A helical minibinder for a bacterial adenylate cyclase

The binder covers a stretch of strands and loops on a bacterial adenylate cyclase, where leucine and methionine side chains lie among acidic and basic ones. Every structure and binding outcome described here comes from computational prediction, with no measurement behind it.

Target sequence: MAQEIERKFLVDLEKLQLPEQGLTICQGYIPTADKTAVRVRIMGNKAFLTLKGENRGAVRTEFEYEIPTDDARQMLAELCKGPVVDKIRYLITHKAHLWELDIFSGDNQGLVVAEVELDNEDEQLDLPMWITDEVTHDPRYFNSNLLSHPFKNW

Starting binder: QIEELNRKIQKIQRKIIEALRKAIKKRKKKNHSHDDDDDDSENDRIREEFAYAEFFFEQSQKSGGETSSELIEIVAMLLIRIIKRLFR

Co-folded model of the target and the binder:
Amino acid sequence: MAQEIERKFLVDLEKLQLPEQGLTICQGYIPTADKTAVRVRIMGNKAFLTLKGENRGAVRTEFEYEIPTDDARQMLAELCKGPVVDKIRYLITHKAHLWELDIFSGDNQGLVVAEVELDNEDEQLDLPMWITDEVTHDPRYFNSNLLSHPFKNW
Amino acid sequence: QIEELNRKIQKIQRKIIEALRKAIKKRKKKNHSHDDDDDDSENDRIREEFAYAEFFFEQSQKSGGETSSELIEIVAMLLIRIIKRLFR
């Protein structure tokens, strides 16, 4: 049984000095004629092309290839359709917890969120001073909804 | 003394990263679609976290002092997460 518990929050950037190092994440999908998924993803200075067949229960064909970053940028700009994720993720430790802070660009520009994974629901979480509203259960901030109804259209 | 400890930790982290790279590649090749309904989501999470670990490990080697120590801690937390996912 998977026991991934995540809490999601808004961030006051005026109270936070961002680390120097963040990981750029940009990804999108190239349309296909069937349920085959073709994903292009940039992560920092590396890029990947992923092909996934239709999920038919226990069997799913999958391939992933590292590709040149310049090719990935061109694929994202010219071949990908539909929603694109474009953000920089920062990792910040606070009192033994690892926070993932995402600063979005593109269609979600202006949005800053932070997430933390917990080992169990009863775990004590000491919130950093740069955390504001909790949005864990707000559907607008679900990743799928940020793709289909991005922040710019709120 | 702290710089020497950091170099020793980074040496260990590099070995763990190299071993995990092989394990992640073998897992993908061996049983992607065989007997787990949610392996694809878990595999994507493992690959993403491994990319973070590699990126921040490389930054830790280019940094010094307290910045290097902070990055070493982040890498350690990421490596532990990846190991937990691979063996649960």

Each mutant is made from the reference, the best design so far, and compared with it. Residues belong to the binder unless identified as the target's.

1. Would D40G, K84R and R88Q be expected to raise or lower binding? Neither, most likely, so the starting design remains the reference. R84, in helix 3, forms a salt bridge with target D119, which the lysine only grazes, but no net benefit follows. Positions 40 and 88 have little contact before or after.

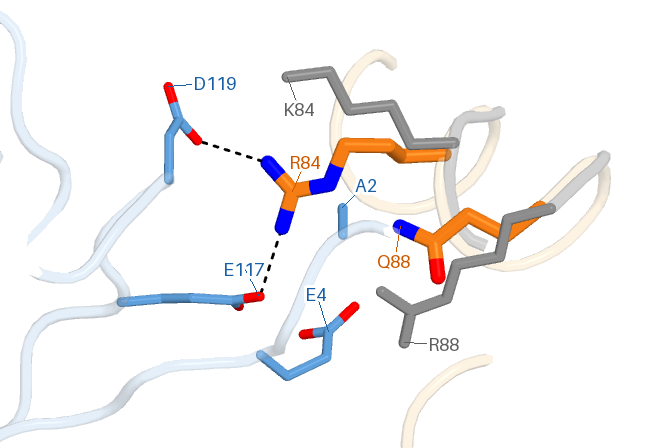
K84R and R88Q near target A2, E4 and D119, with old side chains gray, new ones orange and target residues blue. Each close-up shows one of several predicted models, with close polar atoms joined by dashes; the description keeps to bonds found in a majority of the models.

2. Would R47K, E48I and R88Y hurt the binder's grip? Yes, predicted binding weakens. K47 preserves the salt bridges to target E62 and E64, and position 88 stays peripheral. I48 still rests on target M43 but cannot pair with target R89 as the glutamate does, a possible cost. D44 also switches from target K52 to R41.

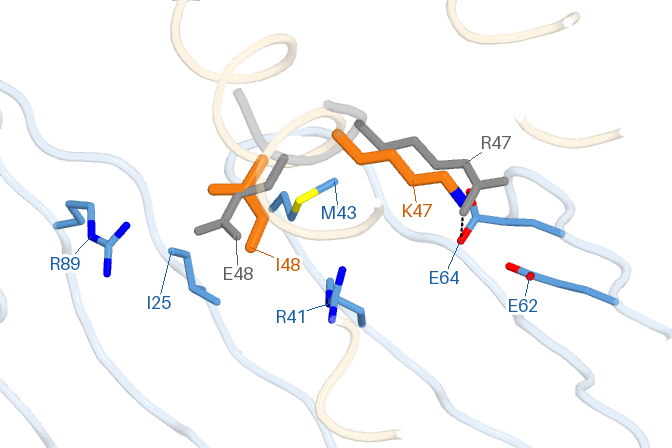
R47K and E48I with target M43, E62, E64 and R89.

3. Are D35G, D44E and F55W predicted to strengthen or weaken binding? To strengthen it, and this mutant becomes the reference. In helix 2, the larger W55 ring covers target Q21 as well as G22 and L23, and L71 also settles against target Q21. E44 lies along target K52 and keeps that salt bridge, though not the one to target R39. G35, in a loop, makes no lasting contact. Broader packing may explain the gain, but no single change can be credited.

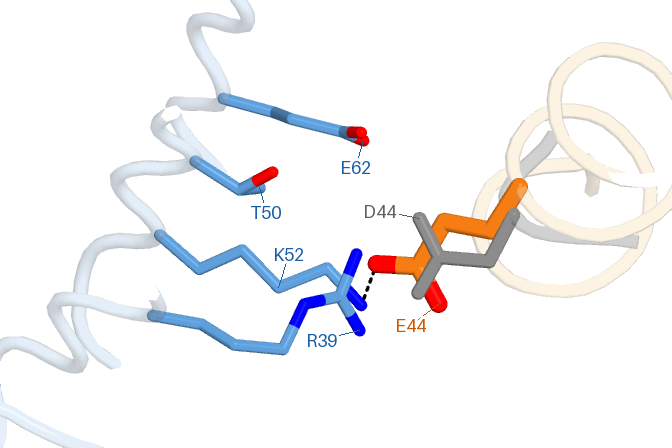
D44E with target R39, K52 and E62.

4. Would you keep or drop the mutant with D37E, I74L and L78M? Drop it; predicted binding suffers greatly. Loop position 37 still just brushes target R60. In helix 3, both new side chains meet target L91, but M78 loses target L98, and A51, L71 and E73 lose their packing too. This hydrophobic patch seems sensitive to side-chain shape.

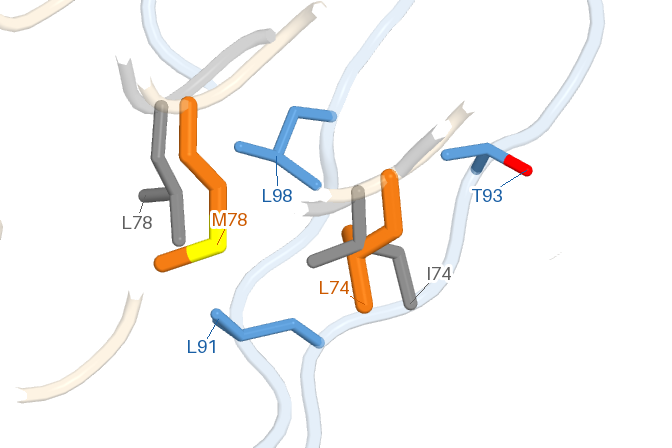
I74L and L78M with target L91, T93 and L98.

5. Should E44Q, L71V and I74T raise or lower binding relative to the reference? Lower it sharply, the prediction says. Neutral Q44 holds target K52 by a hydrogen bond in place of a salt bridge, the shorter V71 falls away from target Q21, and T74 brings a polar group to target L91. Any of these could contribute, as could A51 and Y52 leaving target M43.

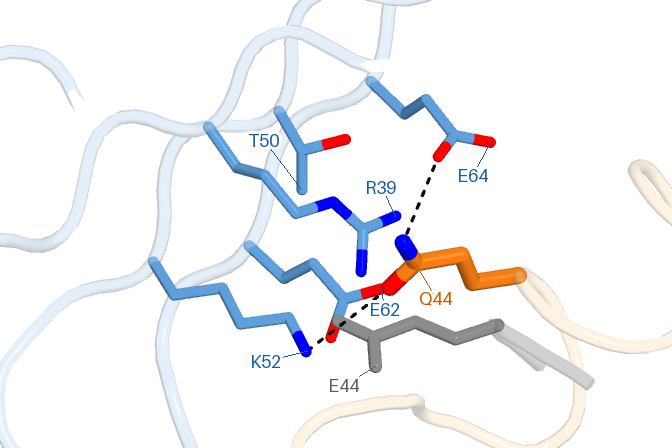
E44Q with target R39, K52 and E62.

6. Would E54Y, W55I and E73L loosen the binder's hold? Yes, modelled binding is weaker. Y54 leans on target K46 without the former salt bridge, and I55 keeps target L23 but gives up Q21 and G22. L73 still meets target T93. The binder also shifts on the target, making the cause hard to place.

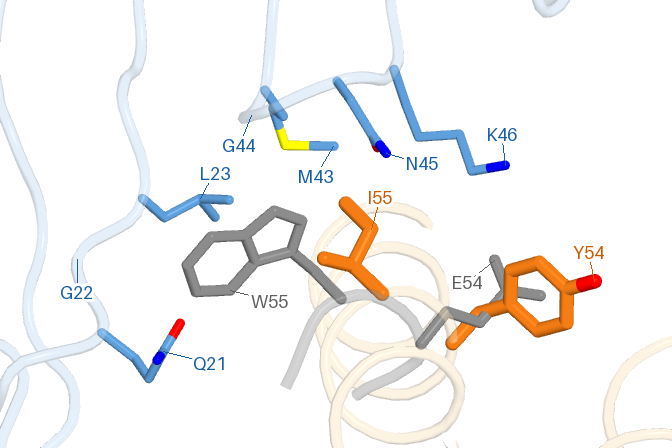
W55I and E54Y with target Q21, G22, L23 and K46.

7. Is the mutant with E49D, E54Y and R81K predicted to bind more or less strongly? Less strongly. D49 is clear of target E117 but still near the like charge of target E100, and K81 keeps salt bridges to both. Y54 again forfeits the bridge to target K46, which suggests that this charge pair is useful.

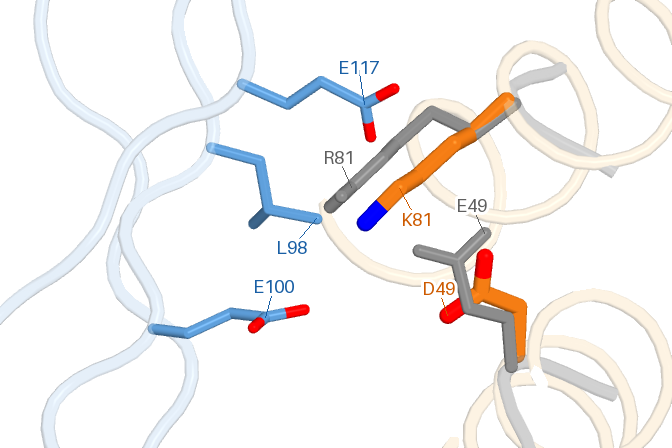
R81K and E49D with target L98, E100 and E117.

8. Are R47H, F56L and R85F worth keeping? No; computed binding falls steeply. H47 loses the salt bridges to target E62 and E64, and F85 those to target E4 and E117. The smaller L56 no longer sits firmly on target L23 and L91, and Y52 rearranges. Taking positive charge away from both acidic patches is a plausible cause.

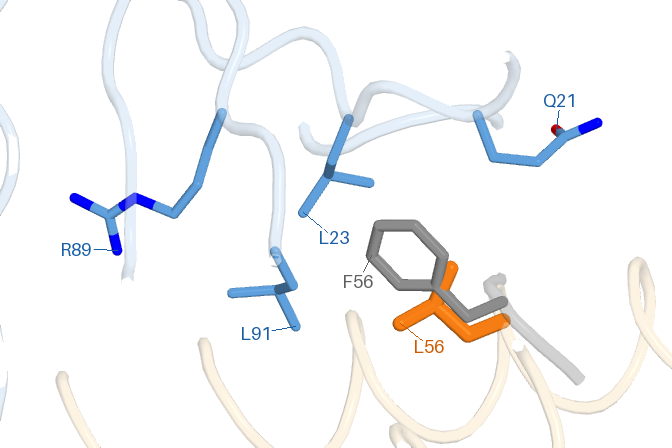
F56L with target Q21, L23 and L91.

9. Would E48L, L71I and M77F be expected to raise or lower binding? Lower it, most likely. L48 and F77 keep their predecessors' packing partners, whereas I71 and the unchanged Q59 both lose target Q21, and R47 loses its bridge to target E62. These losses may matter, and the more hydrophobic side chains bring no new partners.

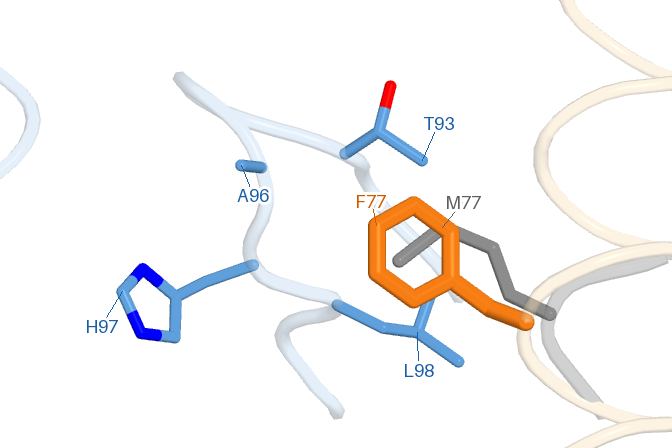
M77F with target T93, A96, H97 and L98.

10. Would E48A, Y52E and K84Q hurt the binder's grip? Yes, severely, by prediction. The mutant cannot be placed reliably, so its contacts are unknown. In the reference, E48 lies on target M43, K84 pairs with target D119, and Y52 nestles among target L23, I25, M43 and R89. A negative charge may be poorly tolerated in that largely hydrophobic spot.

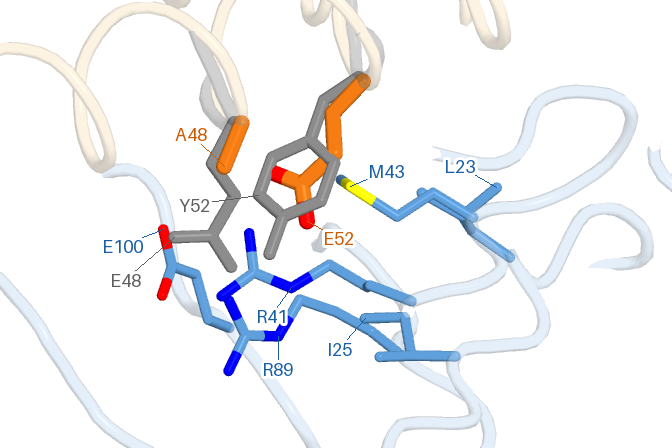
Y52E and E48A, laid onto the reference pose, with target L23, I25, M43 and R89.

11. Are E44D, R47K and R81K predicted to strengthen or weaken binding? To weaken it, although every charge is conserved. D44 bridges to target R39 and K52 but no longer lies along the lysine. K47 keeps its bridges without resting on target E64, and K81 pairs with target E117 but loses E100. Side-chain reach and shape appear to count alongside charge.

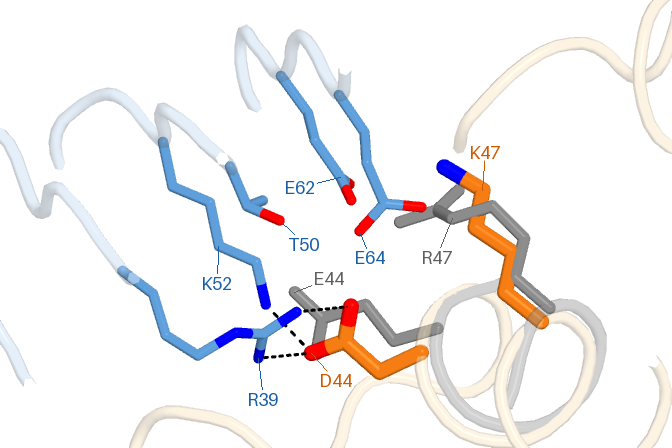
E44D and R47K with target R39, K52, E62 and E64.

12. Would you keep or drop E48T, Q59K and M77Q? Drop them; predicted binding declines. T48 stays on target M43 and hydrogen-bonds to target R41, while K59 stays on target Q21. Q77 retains target L98 but leaves T93, A96 and H97, and A51 loses target M43. Thinner packing may be responsible.

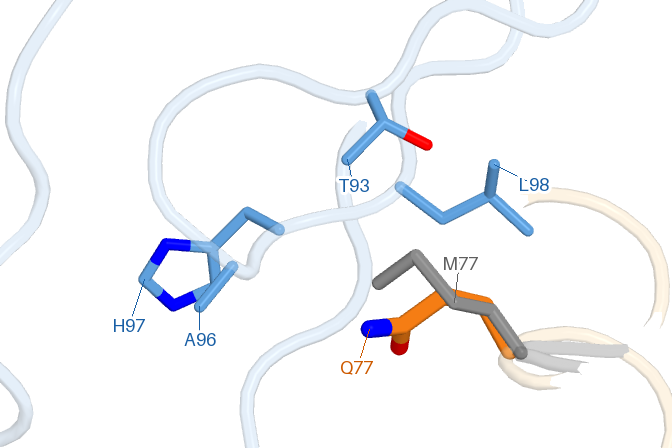
M77Q with target T93, A96, H97 and L98.

13. Should E44R, K84I and R88L send predicted binding up or down? Down. R44 gains a salt bridge to target E62 but faces the positive charges of target R39 and K52. I84 gives up the bridge to target D119, and L88 merely skims target A2. Repulsion and lost pairings probably outweigh the new bridge.

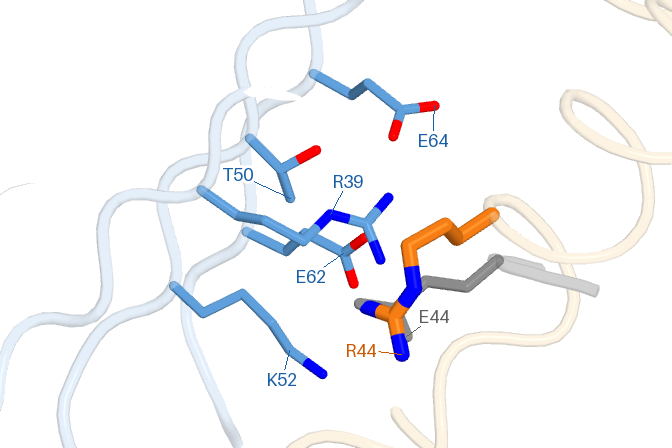
E44R with target R39, K52 and E62.

14. Would K28S, E48L and F56L weaken the binder's hold? Yes, in the model they do. Position 28, in helix 1, has little contact to lose, and L48 remains on target M43. As in mutant 8, L56 loses close contact with target L23 and L91, while Y52 moves from target I25 and M43 to L91. The repetition hints that the F56 ring helps organize this patch.

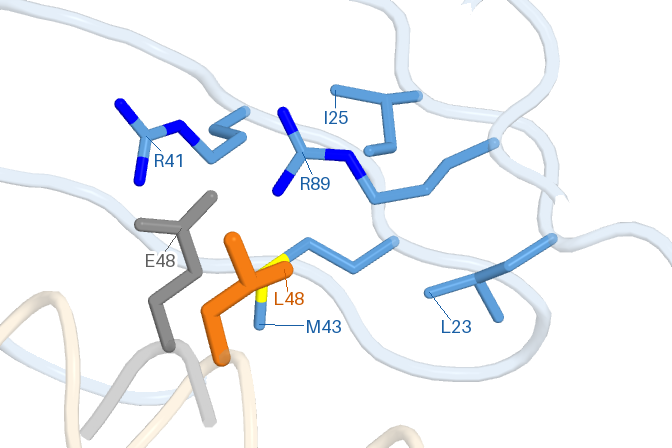
E48L with target R41, M43 and R89.

15. Are A51T, Y52S and M77H predicted to strengthen or weaken binding? To strengthen it, making this the new reference. T51 reaches target F48 as well as M43. H77 keeps target H97 and L98 while leaving T93 and A96, and R81 gains a hydrogen bond to the backbone of target L98. S52 gives up the tyrosine's packing and its hydrogen bond to target R89, so the ring appears dispensable in this combination. The contacts only partly explain the gain.

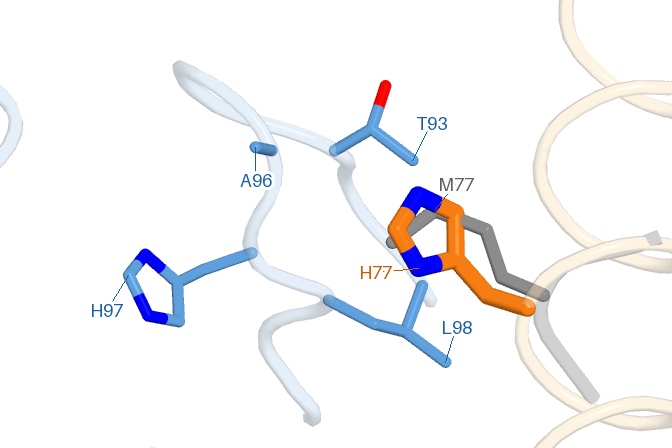
M77H with target T93, A96, H97 and L98.

16. Would you keep or drop D40E, R45K and T67Q? Either way, predicted binding hardly shifts, so the reference stands. E40 gains salt bridges to target R39 and R41, and Q67 hydrogen-bonds to target E20 and Q21. However, K45 loses the bridges to target E4 and E6, and R81 loses its backbone hydrogen bond. Gains and losses may cancel.

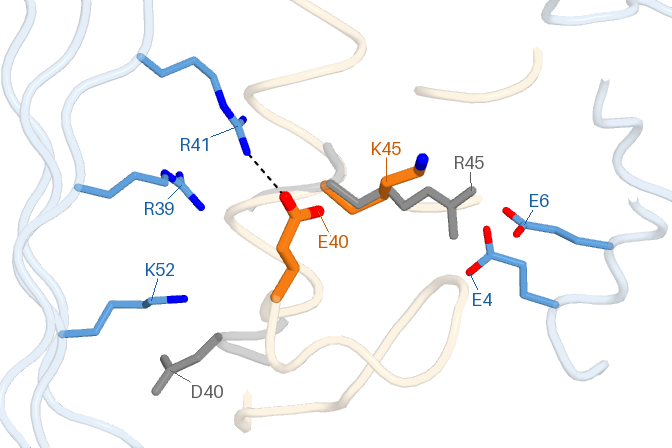
D40E and R45K with target E4, E6, R39 and R41, the old binder laid onto the new pose.

The best design is mutant 15, carrying D35G, D44E and F55W together with A51T, Y52S and M77H. It is predicted to bind far better than the start, and its interface is modelled with confidence.

Final binder: QIEELNRKIQKIQRKIIEALRKAIKKRKKKNHSHGDDDDDSENERIREEFTSAEWFFEQSQKSGGETSSELIEIVAHLLIRIIKRLFR

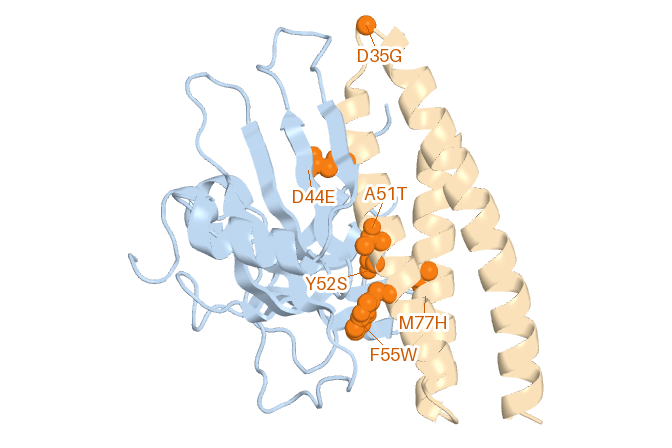
The final complex, with the target pale blue, the binder pale orange and side chains that differ from the start as orange spheres.

What does this target want from a binder? The predictions favor close packing from helices 2 and 3, although the changes come in groups and each preference is an inference. Aromatic W55 and F56 cover target Q21 to L23 and L91, while I74 and L78 fit target L91 and L98. Compact T51 sits on target M43 and F48, accompanied by a small S52, and H77 lies against target H97 and L98.

Around that core, the predictions favor complementary charges: glutamates at 44, 48 and 54 for target R39, K52, R41 and K46, and arginines at 45, 47, 81 and 85 for the target's glutamates. Either lysine or arginine at 84 can pair with target D119. They disfavor combinations that remove or reverse these charges, shorten R47 or R81 to lysine, shrink the rings at 55 and 56, reshape the aliphatic side chains at 71, 74 and 78, or put an acid at 52.